Researcher: The target is a Streptomyces integrase, possibly just one domain: MRFHPFPDDLVTAQRSWTATYEELAHPHATSTTLLRRRLLRLSVQLHFHPYWAHPRPAAGRAELRQLVREQRASRGRTA

The starting binder is a nanobody: QVQLQESGGGLVQAGGSLRLSCAASGNTFSILGMGWYRQAPGKEREFVAGIIGGAADYADSVKGRFTISRDNAKNTVYLQMNSLKPEDTAVYYCAATVVSSDGNYWGQGTQVTVSS

Co-folded model of the target and the binder:
């Protein structure tokens, strides 16, 4: 088991953000106005999460993004 | 480095209104978004409202009563607080999220006191 300091709701917000970003990047993406609105709303939730109230968090935004990318790659292999 | 200065706090009767302002200075090109948190005595600091690129979000306890807006030309964010309640009494802190930071920049806070 890999330990991380991130609250579950923060990881969920990052997962949703990353999935929305990747859907927008798809060559044949549709509904791009709705996806961009969703991405902005998720950005607010992600960047103003209480975890970031600390002056020096144990892990940063880059580590959070990497954690979610690893989780998505793992889930894709099981499908 | 980013500096934040809040203003507009004070004493107001329940049901009244206040508008808070937060002016950003310094390296403002790096600001992704700005927002407001509040802290009542003996409680943890809590999210109130935030705005990035025109998209806003609010704590459930303030939805419908508070409105966040931003004037990008002035690097200033506003919090319009209507229908104030005694439980809104707190120090209100401005926060800025920047592209390269692991945390937020914070203002020094402005006191809001709502009397019954």
């Amino acid at each position: 088991m890999r330990f991380h300091p991130f609250p579950d709701d923060l990881v969920t917000a990052q997962r949703s953000w990353t999935a929305t970003y990747e859907e927008l990047a798809h060559p044949h993406a549709t509904s791009t106005t709705l996806l961009r609105r969703r991405l902005l709303r998720l950005s607010v939730q992600l960047h103003f999460h209480p975890y970031w109230a600390h002056p020096r968090p144990a892990a940063g935004r880059a580590e959070l993004r990497q954690l979610v990318r690893e989780q998505r790659a793992s889930r894709g292999r099981t499908a | 480095q980013v500096q934040l200065q809040e203003s507009g706090g004070g004493l107001v009767q329940a049901g009244g209104s206040l508008r808070l302002s937060c002016a950003a200075s310094g390296n403002t090109f790096s600001i992704l978004g700005m927002g407001w948190y509040r802290q009542a005595p003996g409680k943890e600091r809590e999210f109130v409202a935030g705005i990035i690129g025109g998209a806003a979000d609010y704590a459930d306890s303030v939805k419908g009563r508070f409105t966040i807006s931003r004037d990008n030309a002035k690097n200033t964010v506003y919090l319009q607080m209507n229908s104030l309640k005694p439980e809104d009494t707190a120090v209100y802190y401005c926060a800025a999220t920047v592209v390269s930071s692991d945390g937020n920049y914070w203002g020094q806070g402005t006191q809001v006191t709502v009397s019954s």

Modeller: Every structure and binding outcome here is a computational prediction, not a measurement.

Researcher: What does G35->I + G53->D + N104->R do to the binder?

Modeller: G35 grazes target F48, G53 has no steady partner, and N104 grazes target H47, W52 and R61. The modelled interaction holds level, so the start remains the working design. The binder sits differently, with I35 against target L40 and V44 and D53 salt-bridged to target R36.

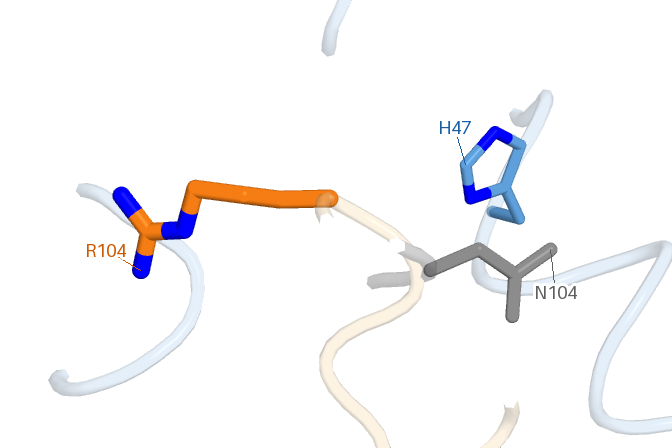
N104->R near target H47, the old binder overlaid on the new pose, with the old side chain gray, the new orange and the target blue. Throughout, dashed lines are the polar contacts of just the one model drawn; the discussion ignores those that don't recur across predictions.

Researcher: What about M34->Y + G50->I + T97->S?

Modeller: M34 and G50 brush target F48, G50 also V44, while T97 rests on target H47 and hydrogen-bonds to its backbone. This is a predicted loss. No reliable pose emerges, but added bulk at 34 or 50 may crowd the interface.

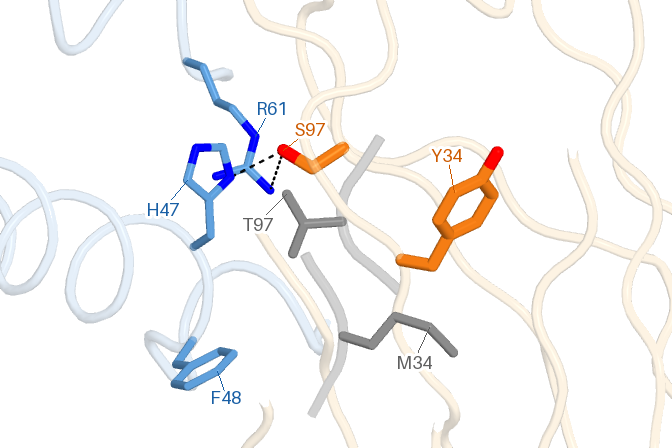
T97->S and M34->Y with target H47, F48 and R61.

Researcher: And I52->W + N104->R?

Modeller: I52 lies against target S43, V44, H47 and F48, while N104 makes only glancing contacts. The modelled interaction gets weaker. The pose is uncertain, though tryptophan may be too large for isoleucine's place on the helix.

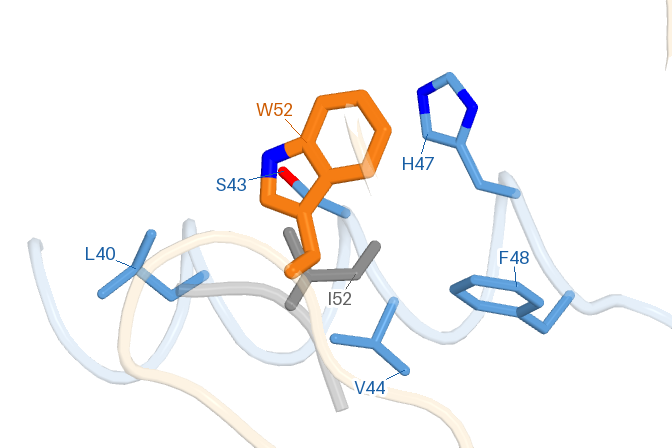
I52->W with target L40, S43, V44, H47 and F48.

Researcher: How does G50->Y + G103->P fare?

Modeller: G50 skims target V44 and F48, and G103 skims target R61. The predicted loss is large, with no dependable pose. Tyrosine may not fit, or proline may distort the binder's CDR3 loop.

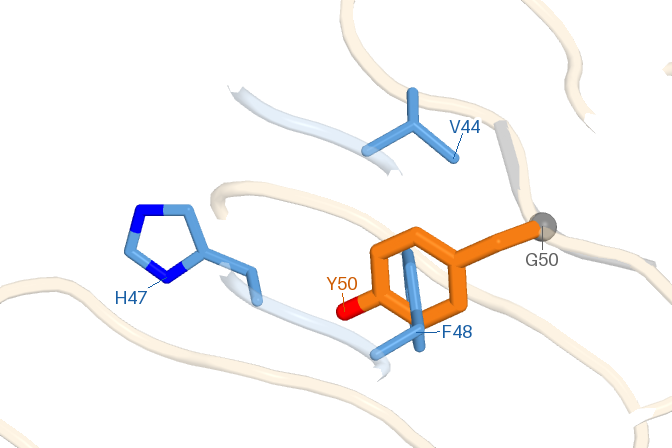
G50->Y overlaid on the earlier pose, with target V44, H47 and F48.

Researcher: What comes of G33->R + I52->V?

Modeller: G33 grazes target F48, which I52 also covers. The modelled interaction weakens. Without a trustworthy pose, I can only suggest that arginine crowds this patch or valine covers too little of it.

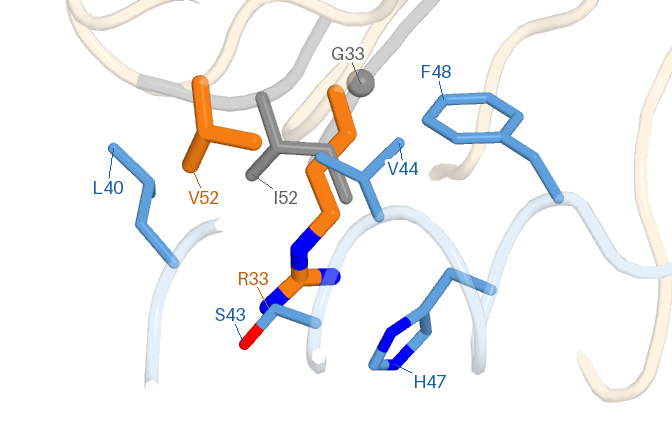
I52->V and G33->R with target V44, H47 and F48.

Researcher: And the variant L32->M + T97->H?

Modeller: Both old residues lean on target H47. Predicted binding is about unchanged, and neither swap is kept. Both replacements still contact H47, and target R61 gains packing from H97 and hydrogen bonds from the binder's backbone at 102 and 103. Why these additions bring no benefit is unclear.

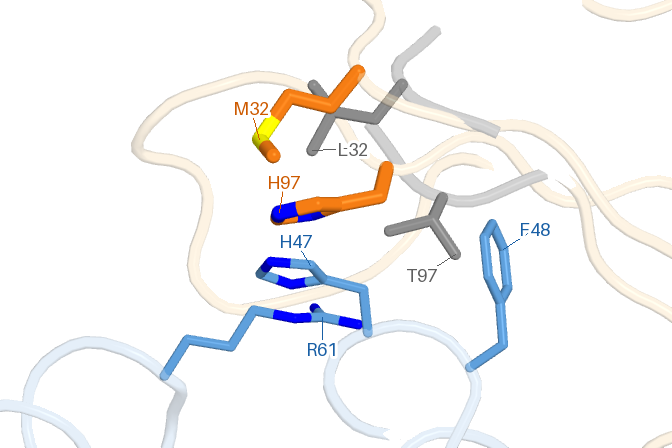
T97->H and L32->M with target H47, F48 and R61.

Researcher: What happens with G35->D + S101->T + G103->E?

Modeller: G35 brushes target F48, and the other two brush target R61. A predicted loss follows, with the placement unresolved. Burying aspartate's charge near the aromatic ring could be costly.

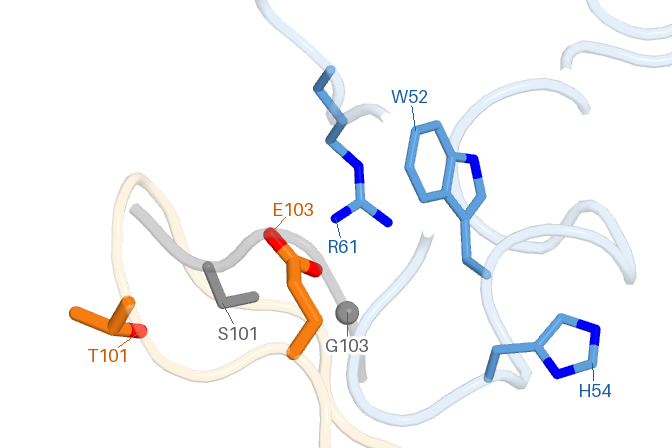
G103->E and S101->T overlaid on the earlier pose, with target W52, H54 and R61.

Researcher: How about G53->L + D102->S?

Modeller: G53 lacks a steady contact, and D102 only skims target W52, G60 and R61. The modelled interaction gets stronger, making this the working design. L53 meets target L40 and binder T97 reaches target R61, although binder Y37 loses its hydrogen bond to the backbone of target F48. S102's contacts stay faint. Either the hydrophobic contact or the removed charge could be responsible.

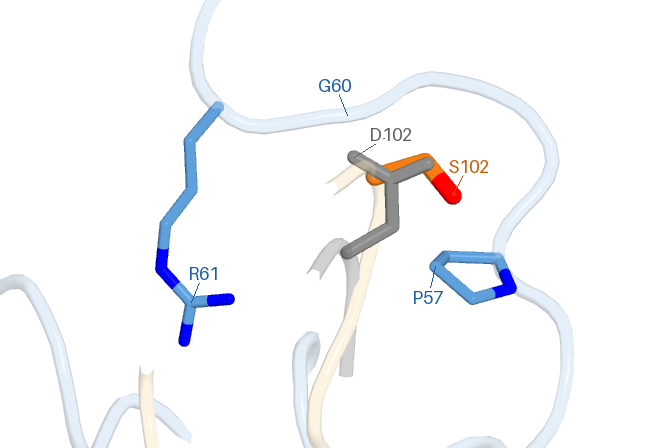
D102->S with target P57, G60 and R61.

Researcher: From there, what does G33->N + S101->F + S102->D do?

Modeller: All three touch the target lightly: G33 at F48, S101 at R61, and S102 at W52, G60 and R61. The result is a predicted loss, without a reliable pose. Restoring aspartate may hurt, but either companion swap could too.

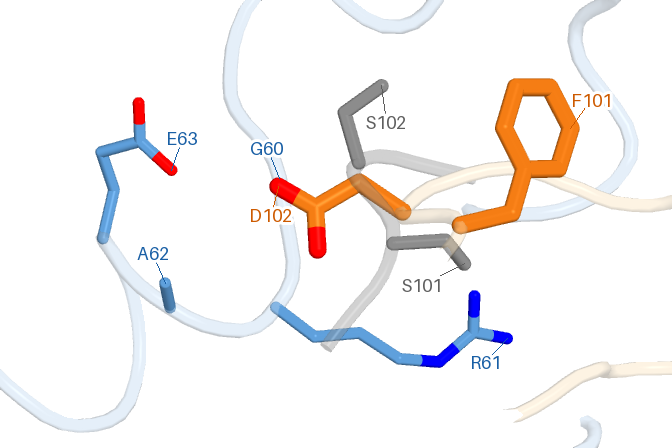
S102->D and S101->F with target G60, R61, A62 and E63.

Researcher: And I52->V + A55->M?

Modeller: I52 spans target L40, S43, V44, H47 and F48, and A55 sits on L40. The modelled interaction comes out weaker. M55 adds target R41 and V44, but V52 lets go of S43 and H47. Both variants with this valine lose ground, suggesting that isoleucine's extra reach matters.

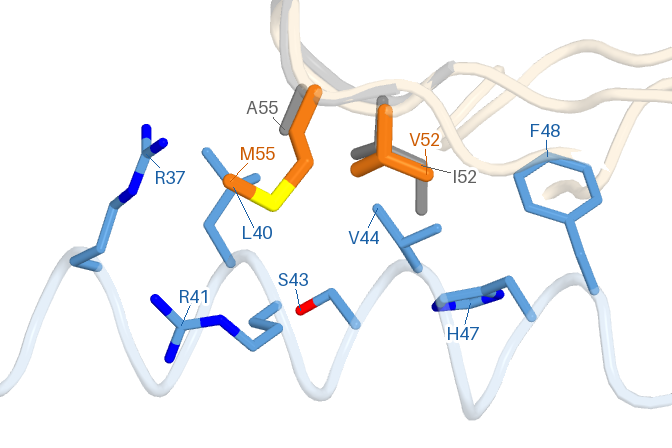
I52->V and A55->M with target L40, R41, S43, V44, H47 and F48.

Researcher: What about T97->S + G103->F?

Modeller: T97 rests against target H47 and R61, and G103 hardly reaches R61. This brings a predicted gain, and both swaps are kept. F103 lies across target P57, A59 and G60, while S97 hydrogen-bonds to H47. Binder S102 now meets G60 and bonds to the backbone of target A62, though binder L32 loosens from H47. The ring plausibly anchors CDR3 against the target's loop.

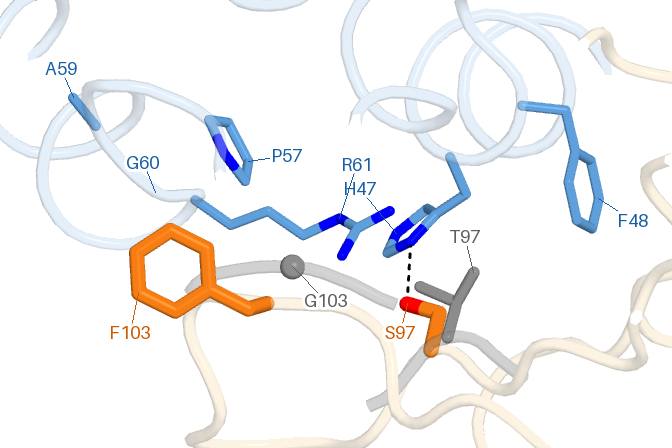
G103->F and T97->S with target H47, P57, A59 and G60.

Researcher: How does A55->Y + S97->R turn out?

Modeller: A55 contacts target L40, and S97 hydrogen-bonds to target H47. The modelled interaction gets weaker. Y55 adds target R41 and V44, and R97 keeps a bond to H47, but its positive charge sits near target R61 and R65. Repulsion may outweigh the extra packing.

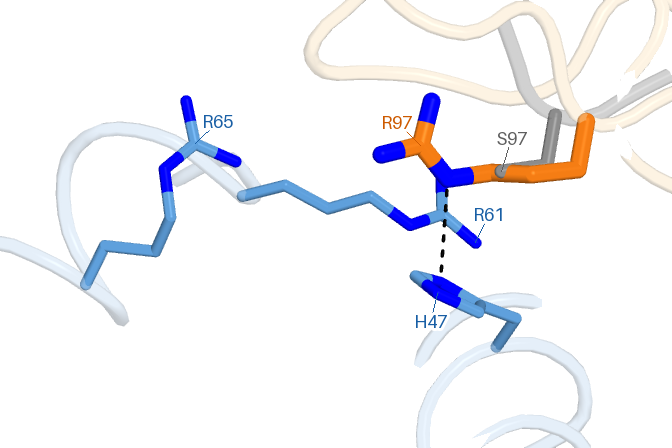
S97->R with target H47, R61 and R65.

Researcher: And G33->A + D57->T + S97->A?

Modeller: G33 grazes target F48, D57 lies on target V44, and S97 bonds to target H47. The modelled interaction strengthens, and this becomes the working design. A33 nestles against H47 and F48, and T57 covers V44 and F48. A97 gives up the hydrogen bond, and binder I52 loses target L40 and S43. Small, uncharged side chains probably suit this largely hydrophobic patch enough to compensate.

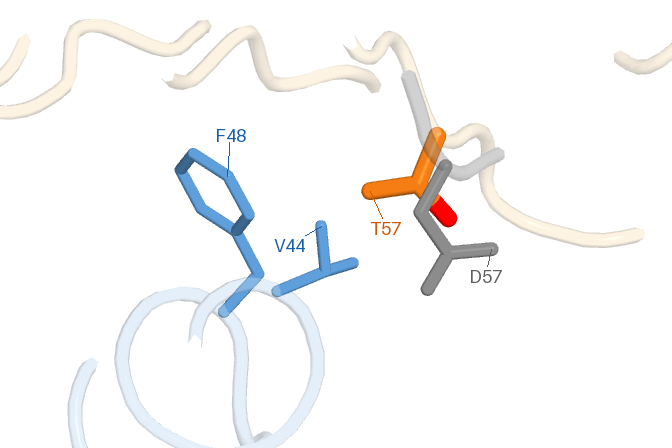
D57->T with target V44 and F48.

Researcher: What does I51->L + S101->H do?

Modeller: I51 skims target F48, and S101 skims target R61. The prediction scarcely moves, so the working design stays. Both replacements remain marginal contacts, which may explain it.

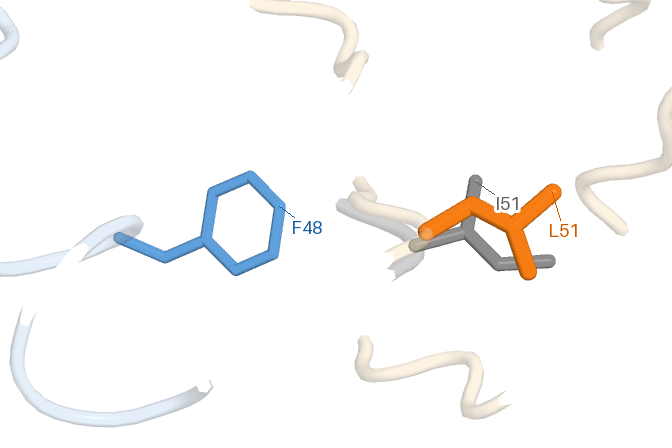
I51->L with target F48.

Researcher: What about L53->I + A55->D + S102->N?

Modeller: L53 and A55 both press on target L40. S102 rests on target G60 and hydrogen-bonds to target R61, A62 and E63. Here the predicted loss is large. I53 nearly leaves L40, D55 puts a charge against it, and N102 loses one bond to R61's backbone. Charge on a hydrophobic surface and a poorer loop fit may both contribute.

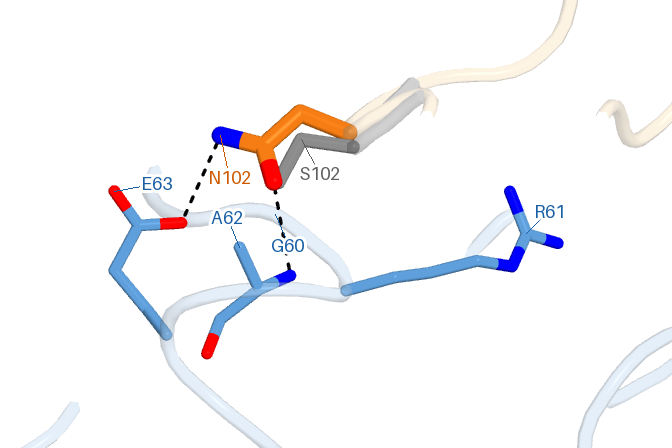
S102->N with target G60, R61, A62 and E63.

Researcher: And L32->V + M34->I + L53->A?

Modeller: L32 brushes target H47, M34 brushes target F48, and L53 sits on target L40. The modelled interaction stays about level, and the swaps are not kept. Positions 32 and 34 remain peripheral, while the new alanine hardly reaches L40, suggesting that leucine's contact is dispensable here.

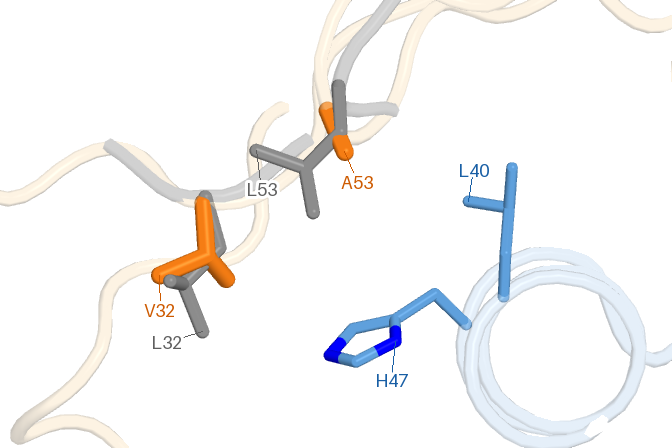
L53->A and L32->V with target L40 and H47.

Researcher: Which design is best overall?

Modeller: The one carrying G33->A + G53->L + D57->T + T97->A + D102->S + G103->F: QVQLQESGGGLVQAGGSLRLSCAASGNTFSILAMGWYRQAPGKEREFVAGIILGAATYADSVKGRFTISRDNAKNTVYLQMNSLKPEDTAVYYCAAAVVSSSFNYWGQGTQVTVSS

Its predicted gain over the start is large, and the interface is modelled with moderate confidence.

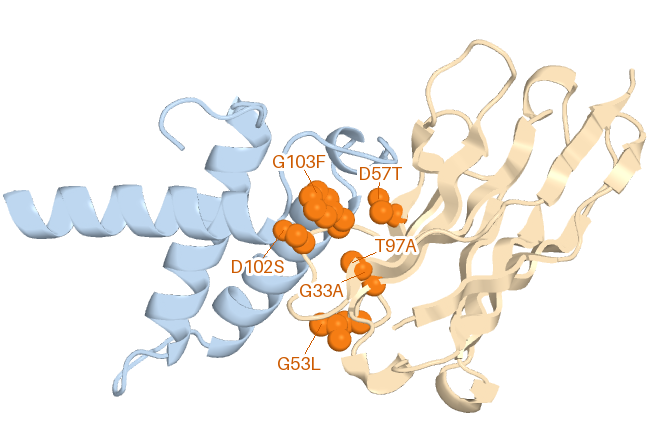
The final complex, target pale blue and binder pale orange, with side chains changed from the start as orange spheres.

Researcher: What does this target want from a binder?

Modeller: The predictions favor covering two patches. On the target's helical face of L40, V44, H47 and F48, they favor uncharged binder residues: isoleucine at 52, alanine at 33 and 55, and threonine at 57, alongside the framework phenylalanine at 47. Along the target's stretch from P57 to E63, they favor a small hydrogen-bonding serine at binder 102 and an aromatic ring at 103. Binder N104 bonds to target W52 and R61, while binder Y37, R45 and W106 cover target A53 and P55.

They disfavor bulk at binder 33 and 50, resizing I52, positive charge at 97, and acidic residues at 35, 55 or 102. Because the swaps always come in groups, each of these preferences is an inference.